The target was small ribosomal subunit protein bS6 from Planctomycetota.

Target sequence: MRQHFYEGMFLVDSGKFATDADAVTNDIMSVLAKAGATVVAHRPWQDGKLAYEIQGMKKGLHYIVCFTMRGAGMKTLIRQCQLNETIIRQMFIVHSQQIFDATVGAITGAVTSPPESQSNERPERGRNDRRRDEMPVDDDE

Starting nanobody sequence: DVQLQESGGGLVQAGGSLRLSCAASGSTPRIKAMGWWRQAPGKEREFVARILIGWFSLLADSVKGRFTISIDSAENTLALQMNRLKPEDTAVYYCFAEDSSLYWGQGTQVTVSS

The predicted pose of the binder on its target:
Amino acid sequence: MRQHFYEGMFLVDSGKFATDADAVTNDIMSVLAKAGATVVAHRPWQDGKLAYEIQGMKKGLHYIVCFTMRGAGMKTLIRQCQLNETIIRQMFIVHSQQIFDATVGAITGAVTSPPESQSNERPERGRNDRRRDEMPVDDDE
Amino acid sequence: DVQLQESGGGLVQAGGSLRLSCAASGSTPRIKAMGWWRQAPGKEREFVARILIGWFSLLADSVKGRFTISIDSAENTLALQMNRLKPEDTAVYYCFAEDSSLYWGQGTQVTVSS
């Protein structure tokens, strides 16, 4: 059974995260666990203005997770995200090991010294594109 | 397959700016990520920045606030705007692209003098 290297970005309500960051983080970890994912690194990434209003929100927190999982788990992961009220949108992408390792290093600070502010780029894609891109077409199960 | 061509490197004084470009050709519609790594003499390659096409960017902590990554999706041309350059930014900068495989450019030299 082949494992793949995934990066996930979860959009959550900024206010919910500010009120109870642990509850939001646990919800994200729970959907990943239900899909059989092994989380390698995770952190809040960027809180900022959305390209368009979603459910009355003009701002959202983007939460990044690096994980490994079998391709067959992706359908379960997507469904669990859709059922979870904390997760507004999600996107998953598969990486080569080299890019995955670099991404893990960048979000954990293991690659370089920690200077100052985060990247200023904002998410722009709608939910439909994320779901289509999230389906690894692997038959190695 | 994807071919990558970097440009825009050169010599610049500390505090100055450079803009690197990376043009992608070939089977480009399937590219999902593009970015930059760099390698200074005698050091390991180090991640600089990448962008997920149509989504967001990720920059190494050492360049956050100084570098900006962007892509012209119509041209499949990746750009790295490097501001407030420091001598420690001196390196060969390699463009990469990722679809189901990982592709690398030939590299472009950036030299930042004191």

All structures and binding effects here were predicted by computer, and none was measured.

The first variant was G54R/W55V/S57T/E98Y, numbered straight along the chain. In the starting nanobody, the initial reference, Trp55 of CDR2 lay against target Met9 and Met91, while Gly54 and Ser57 grazed target Arg125 and Trp45, respectively. Glu98 of CDR3 hydrogen-bonded to target His95 and Ser96. With these swaps, binding dropped sharply, per the model. No reliable pose emerged, and although lost packing and lost hydrogen bonds were both plausible causes, they could not be separated.

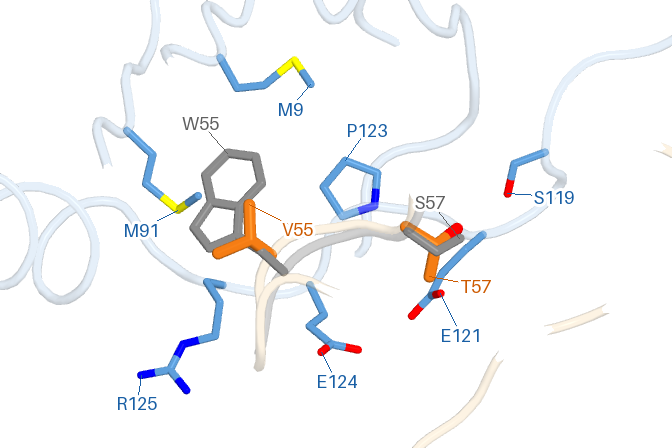
W55V and S57T overlaid on the reference pose near target Met9 and Met91, with old side chains gray, new ones orange and target residues blue. Only one of the repeated predictions is pictured each time, with dashes for its possible hydrogen bonds; the description keeps to bonds found in a majority of the models.

Next came R50Y/G54Y/L58W/E98H. Besides revisiting binder positions 54 and 98, it replaced two more CDR2 residues: Arg50, which formed a salt bridge with target Glu7, and Leu58, which nestled among target Trp45, Thr103, Ala106 and Ile107. The predicted call: much weaker binding. The nanobody could not be placed with confidence. Tyrosine lacks the charge for a salt bridge, and tryptophan may have crowded the leucine's site.

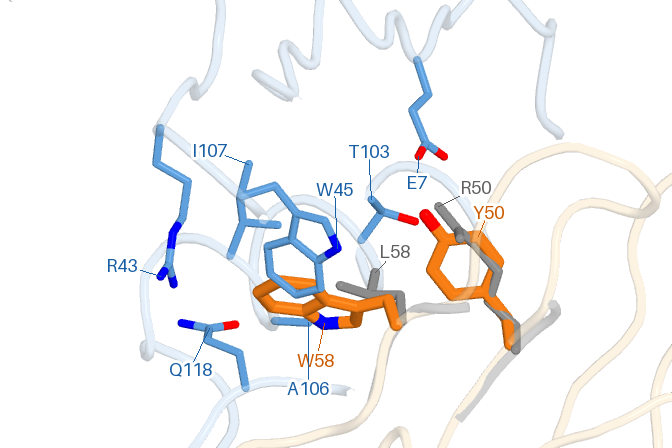
L58W and R50Y overlaid on the reference pose, with target Glu7, Trp45, Thr103 and Ile107.

R50L/L58I/F96Y/L102F changed the same two CDR2 contacts along with a pair in CDR3, where Phe96 touched target Ile99 and Leu102 touched target Gln98 and Ile99. Basically, the set pushed predicted binding far downward, leaving no trustworthy pose. Three swaps were fairly conservative, which made the loss of binder Arg50's charge a natural but unproven suspect.

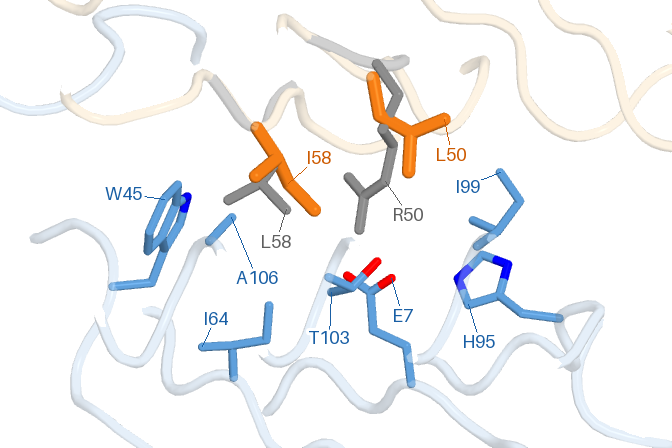
L58I and R50L overlaid on the reference pose, near target Glu7, Trp45 and Ala106.

In L52K/L58W/L59R/L102V, four binder leucines changed. Leu52 of CDR2 rested on target Ile93, Leu58 and Leu102 met the target's helical residues, and Leu59 had no lasting partner. Binding fell steeply in the model, and the new contacts were unresolved. A charged lysine beside a hydrophobic strand residue may have hurt, as may the extra bulk at binder position 58.

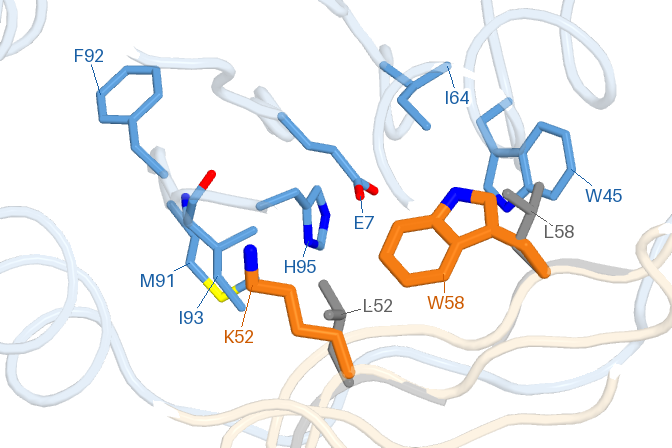
L58W and L52K overlaid on the reference pose, with target Trp45, Met91 and Ile93.

E98F was a single swap. Binder Glu98 had hydrogen-bonded to target His95 and Ser96, including the serine's backbone, while lying against target His95 and Ile99. The prediction: a large loss of binding. No convincing complex formed. A phenyl ring offers packing surface but no oxygens to accept hydrogen bonds, so the polar interactions probably mattered, though ring size could also have contributed.

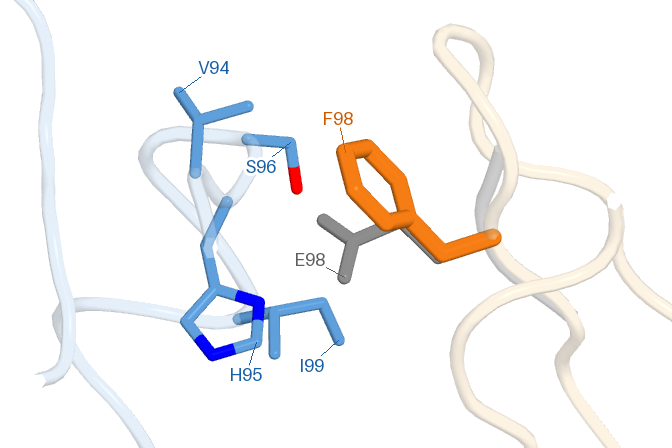
E98F overlaid on the reference pose, beside target His95, Ser96 and Ile99.

E98Q replaced that same hydrogen-bonding glutamate with its neutral amide. In short, it pushed predicted binding downward, though less than phenylalanine had. The pose was again uncertain. Glutamine keeps nearly the same shape but loses the charge and trades an acceptor oxygen for a donor group, suggesting that this site preferred the carboxylate itself.

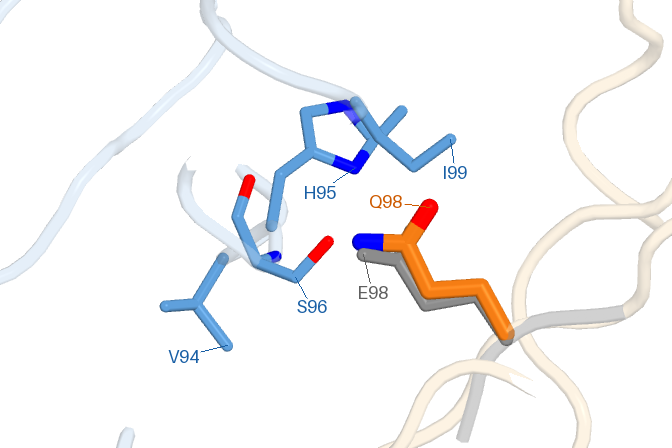
E98Q overlaid on the reference pose, with target Val94, His95, Ser96 and Ile99.

W55Y/L59G/F96I/L102I altered the binder tryptophan lying on target Met9 and Met91, the unengaged binder Leu59, and two CDR3 residues touching target Ile99. Binding held about steady, per the model, so the reference stayed. In a shifted pose, binder Tyr55 kept target Met91 and Gly59 brushed target Trp45. Binder Ile102 still pressed against target Ile99, which Ile96 only skimmed. These positions apparently tolerated smaller side chains, at least together.

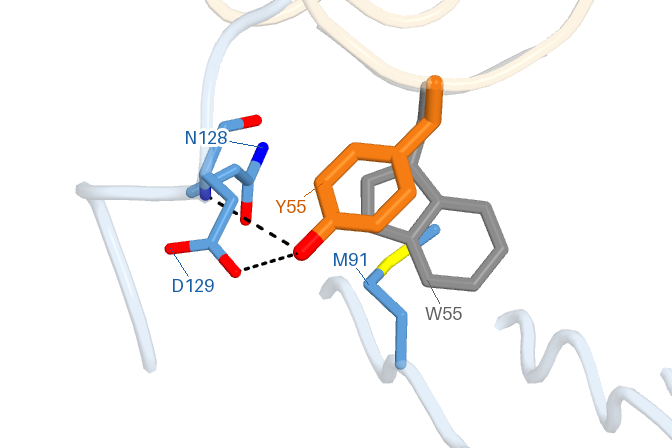
W55Y with the old binder overlaid on the new pose, near target Met91, Asn128 and Asp129.

P29S/G54L/W55V/S57T combined a swap at CDR1's Pro29, which had no stable contact, with changes to binder Trp55 on the target methionines and its lightly engaged neighbors Gly54 and Ser57. The computed verdict: reduced binding. With no dependable pose, the cause stayed unclear, although three branched side chains may have been awkward in this short stretch of CDR2.

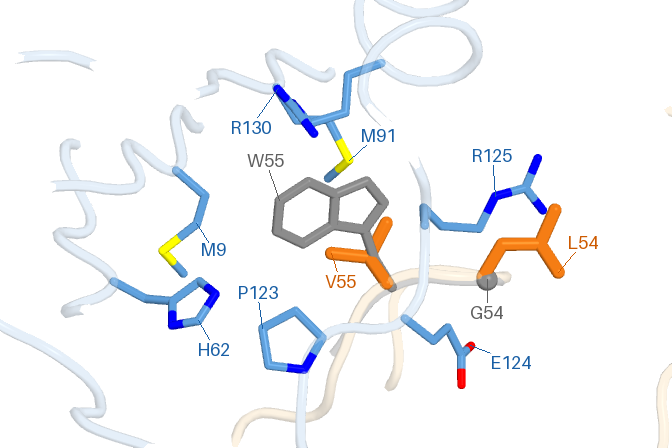
W55V and G54L overlaid on the reference pose, with target Met9, His62 and Met91.

R30S/W55G/S57P/S101N removed the side chain of binder Trp55 from target Met9 and Met91 and put proline where Ser57 had grazed target Trp45. Arg30 in CDR1 and Ser101 in CDR3 had no regular partners. Overall, the combination pushed predicted binding upward, and it became the reference.

The pose shifted, and binder Phe56 gained contact with target Met91. Of the new residues, only Pro57 made even a light steady contact, again with target Trp45. Glycine permits unusual backbone angles and proline restricts them, so the pair may have reshaped CDR2 around Phe56, but no single swap could be credited.

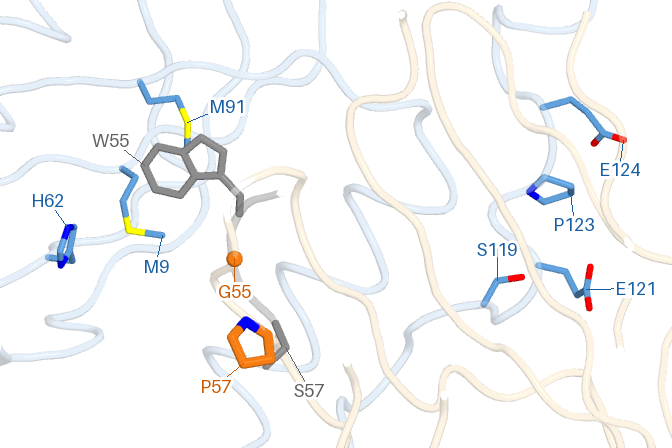
W55G and S57P, shown with target Met9, His62 and Met91.

On this new background, L52R put arginine in place of the binder leucine resting on target Ile93. Modelled binding dropped heavily, with no credible pose to inspect. A long, charged side chain probably suited this hydrophobic contact poorly, a reading consistent with the earlier variant that carried lysine here.

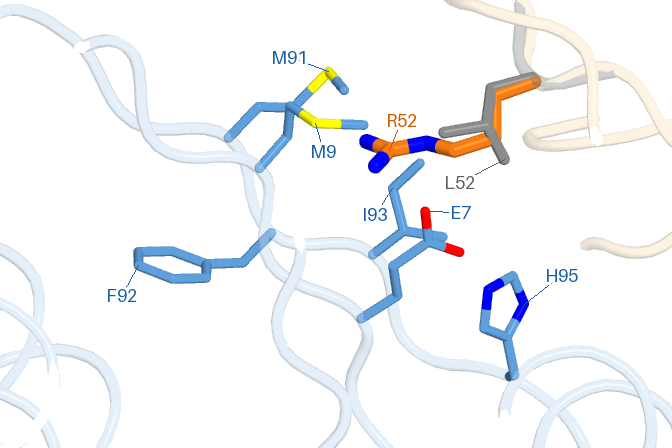
L52R overlaid on the reference pose, near target Met91, Phe92 and Ile93.

K32M changed another neighbor of target Ile93, the CDR1 lysine that leaned against it. The predicted call: essentially no change in binding, and the swap was not kept. Binder Met32 preserved the contact in a shifted pose. The lysine's hydrocarbon stem was probably doing the useful work, and methionine could supply a similar surface.

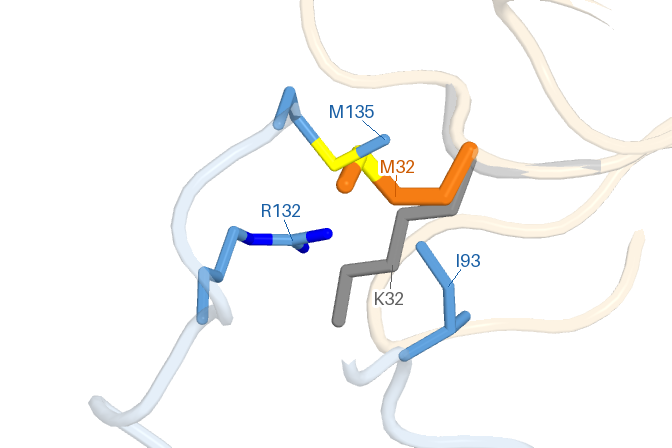
K32M with the old binder overlaid on the new pose, near target Ile93, Arg132 and Met135.

R50S/F56V/F96D/N101F replaced binder Arg50, paired with target Glu7; Phe56, seated against target Met9, His62 and Met91; Phe96, on target Ile99; and the contact-free Asn101. Put simply, this sent expected binding far downward. The model found no reliable arrangement. Losing a salt bridge, shrinking an aromatic contact and placing an acid beside isoleucine could each have contributed.

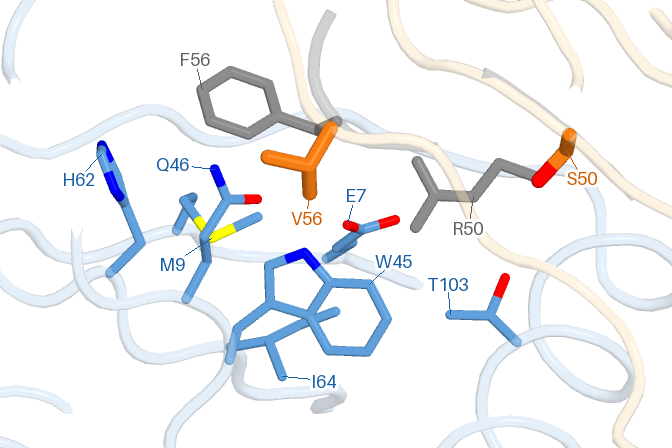
R50S and F56V overlaid on the reference pose, with target Glu7, Met9 and His62.

R50H/P57F/L58Y/L102F put aromatic rings at four binder sites. Arg50 had paired with target Glu7, Pro57 had brushed target Trp45, Leu58 had sat between that tryptophan and the target's helical residues, and Leu102 had touched target Gln98 and Ile99. Binding plunged, according to the model, and the pose was unresolved. Histidine, shorter and usually neutral, was probably a poor substitute for arginine, and the other rings may have added crowding.

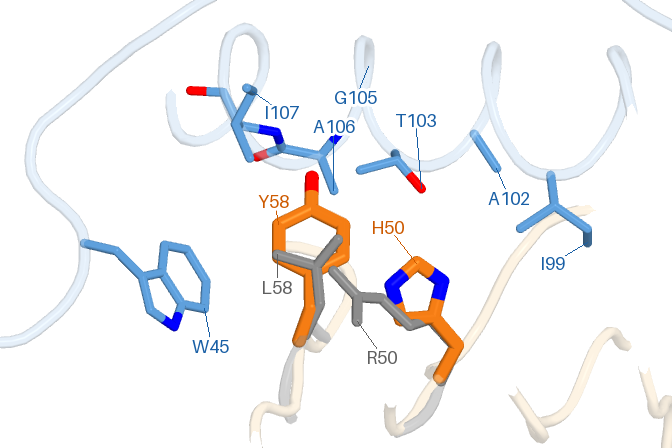
L58Y and R50H overlaid on the reference pose, near target Trp45, Thr103 and Ala106.

S100N changed a CDR3 serine with no persistent target contact. The model's verdict: weaker binding. Binder Asn100 found no steady partner either, but the pose moved, with binder Leu52 gaining target Met91 and binder Leu58 losing target Ile107. The local contacts did not explain the decline, which may have arisen indirectly through loop shape.

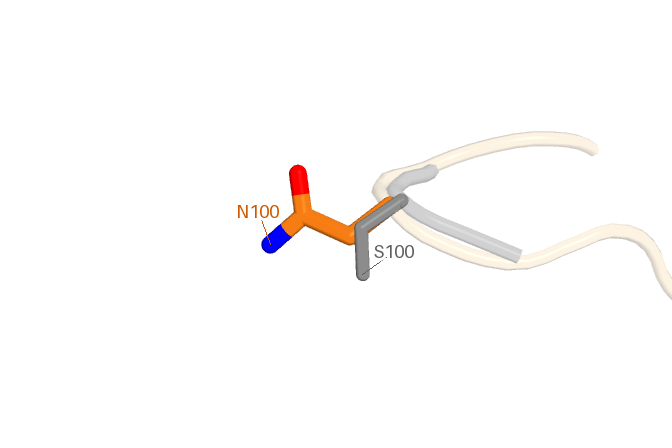
S100N with the old binder overlaid on the new pose and no target residue near enough to draw.

F96Y added a hydroxyl to the binder ring lying against target Ile99. Basically, it moved predicted binding almost nowhere, and the reference kept phenylalanine. Binder Tyr96 retained the contact, although the pose shifted and binder Glu98 lost a hydrogen bond to target Ser96. Either ring seemed adequate here, making this swap an unlikely sole cause of the earlier decline that included it.

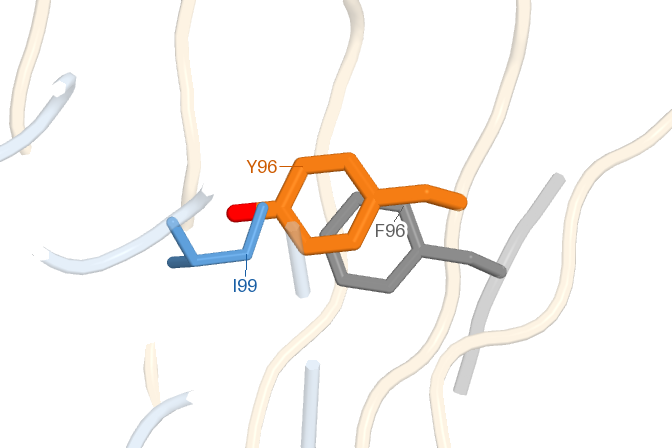
F96Y, shown beside target Ile99.

G54A added a methyl group to a CDR2 glycine that had no steady target contact in the reference. Binding rose substantially, per the model, and this variant became the reference. Binder Ala54 now sat against target Met91, and in the adjusted pose binder Phe56 picked up target Trp45.

The methyl probably filled a small hydrophobic space, and may also have steadied a loop with two consecutive glycines. Arginine, tyrosine and leucine had appeared here in poorer variants, but alongside other swaps and in the original loop, so they did not establish a size limit.

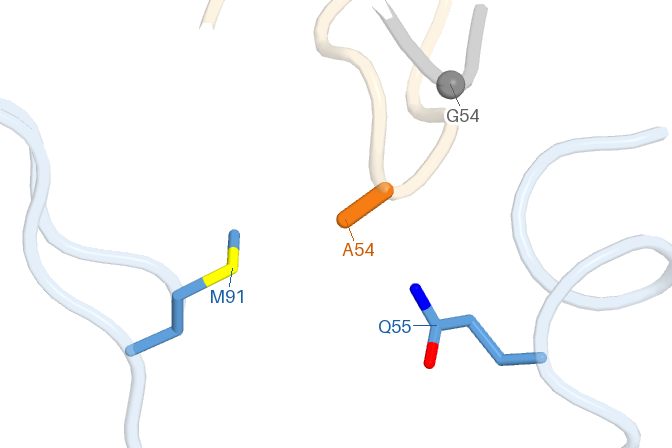
G54A, shown with target Gln55 and Met91.

R50E/G55D/P57D/L58Y brought three acids and a tyrosine into CDR2. Binder Arg50 had bridged to target Glu7, Gly55 had no regular contact, Pro57 had skimmed target Trp45 and Asp47, and Leu58 had occupied its niche beside target Trp45. The prediction: greatly reduced binding. No pose was dependable, but repulsion from target Glu7 and Asp47 was a reasonable explanation, perhaps compounded by the tyrosine's bulk.

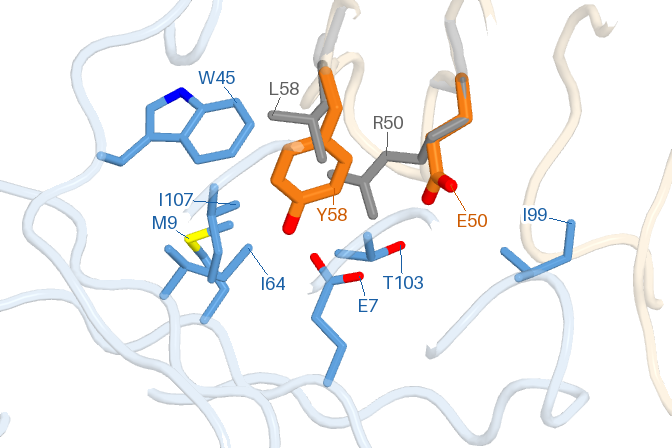
L58Y and R50E overlaid on the reference pose, with target Glu7, Trp45 and Ile107.

P29D/M34W/A54G/G55V removed the binder methyl touching target Met91 and changed three residues without lasting contacts: Pro29 and Met34 in CDR1, and Gly55 in CDR2. Taken together, the swaps drove predicted binding far downward. The nanobody adopted a different pose, with its Val55 against target His62 and the other three new residues unengaged. Losing the alanine likely contributed, and tryptophan at binder position 34, which usually faces inward, may have disturbed the fold.

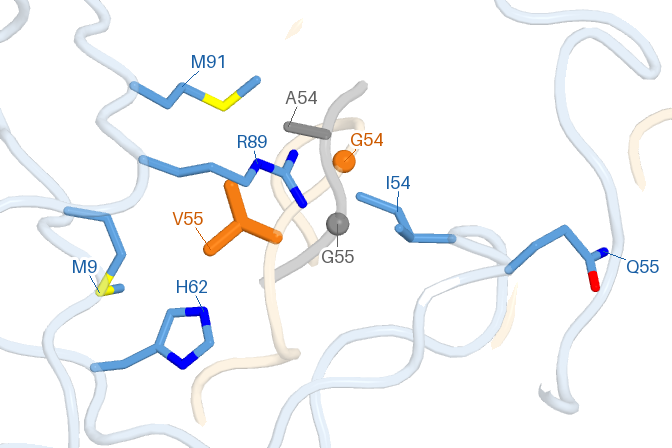
A54G and G55V, shown with target Met9, His62 and Met91.

The best design overall was the reference established by G54A, carrying R30S/G54A/W55G/S57P/S101N relative to the start. Its predicted binding was far better than the starting nanobody's, and its interface was modelled with confidence.

Final nanobody sequence: DVQLQESGGGLVQAGGSLRLSCAASGSTPSIKAMGWWRQAPGKEREFVARILIAGFPLLADSVKGRFTISIDSAENTLALQMNRLKPEDTAVYYCFAEDSNLYWGQGTQVTVSS

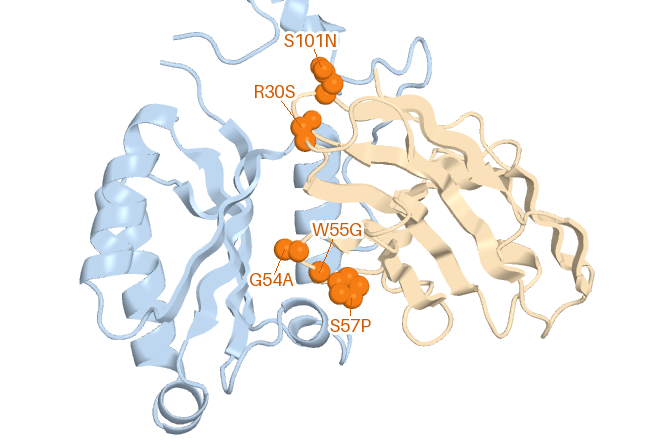
The whole final complex, with the target pale blue, the binder pale orange and side chains that differ from the start as orange spheres.

For this target, the predictions favored two charged anchors amid closely fitted hydrophobic contacts. The best-supported anchor was binder Glu98, hydrogen-bonded to target His95 and Ser96, where even glutamine fell short. The other was binder Arg50 opposite target Glu7. Every variant replacing it fared far worse, though none changed it alone.

Against the target's strands, the favored binder had Leu52 on target Ile93, Ala54 on target Met91, and an aromatic Phe56 spanning target Met9, His62, Met91 and the loop residue Trp45. Gly55 and Pro57 flanked that ring and perhaps helped position it. Against the helical surface, binder Leu58 met target Thr103, Ala106 and Ile107, while framework Trp37 and Phe47, never varied, covered target Ala102. Binder positions 32, 96 and 102 were more forgiving, provided they offered suitable nonpolar surface.

The predictions argued against losing either anchor or putting positive charge at binder position 52 and, less conclusively, against bulky rings at 58 or added acids in CDR2. They also favored keeping binder Ser100 over asparagine, even though neither made steady contact with the target.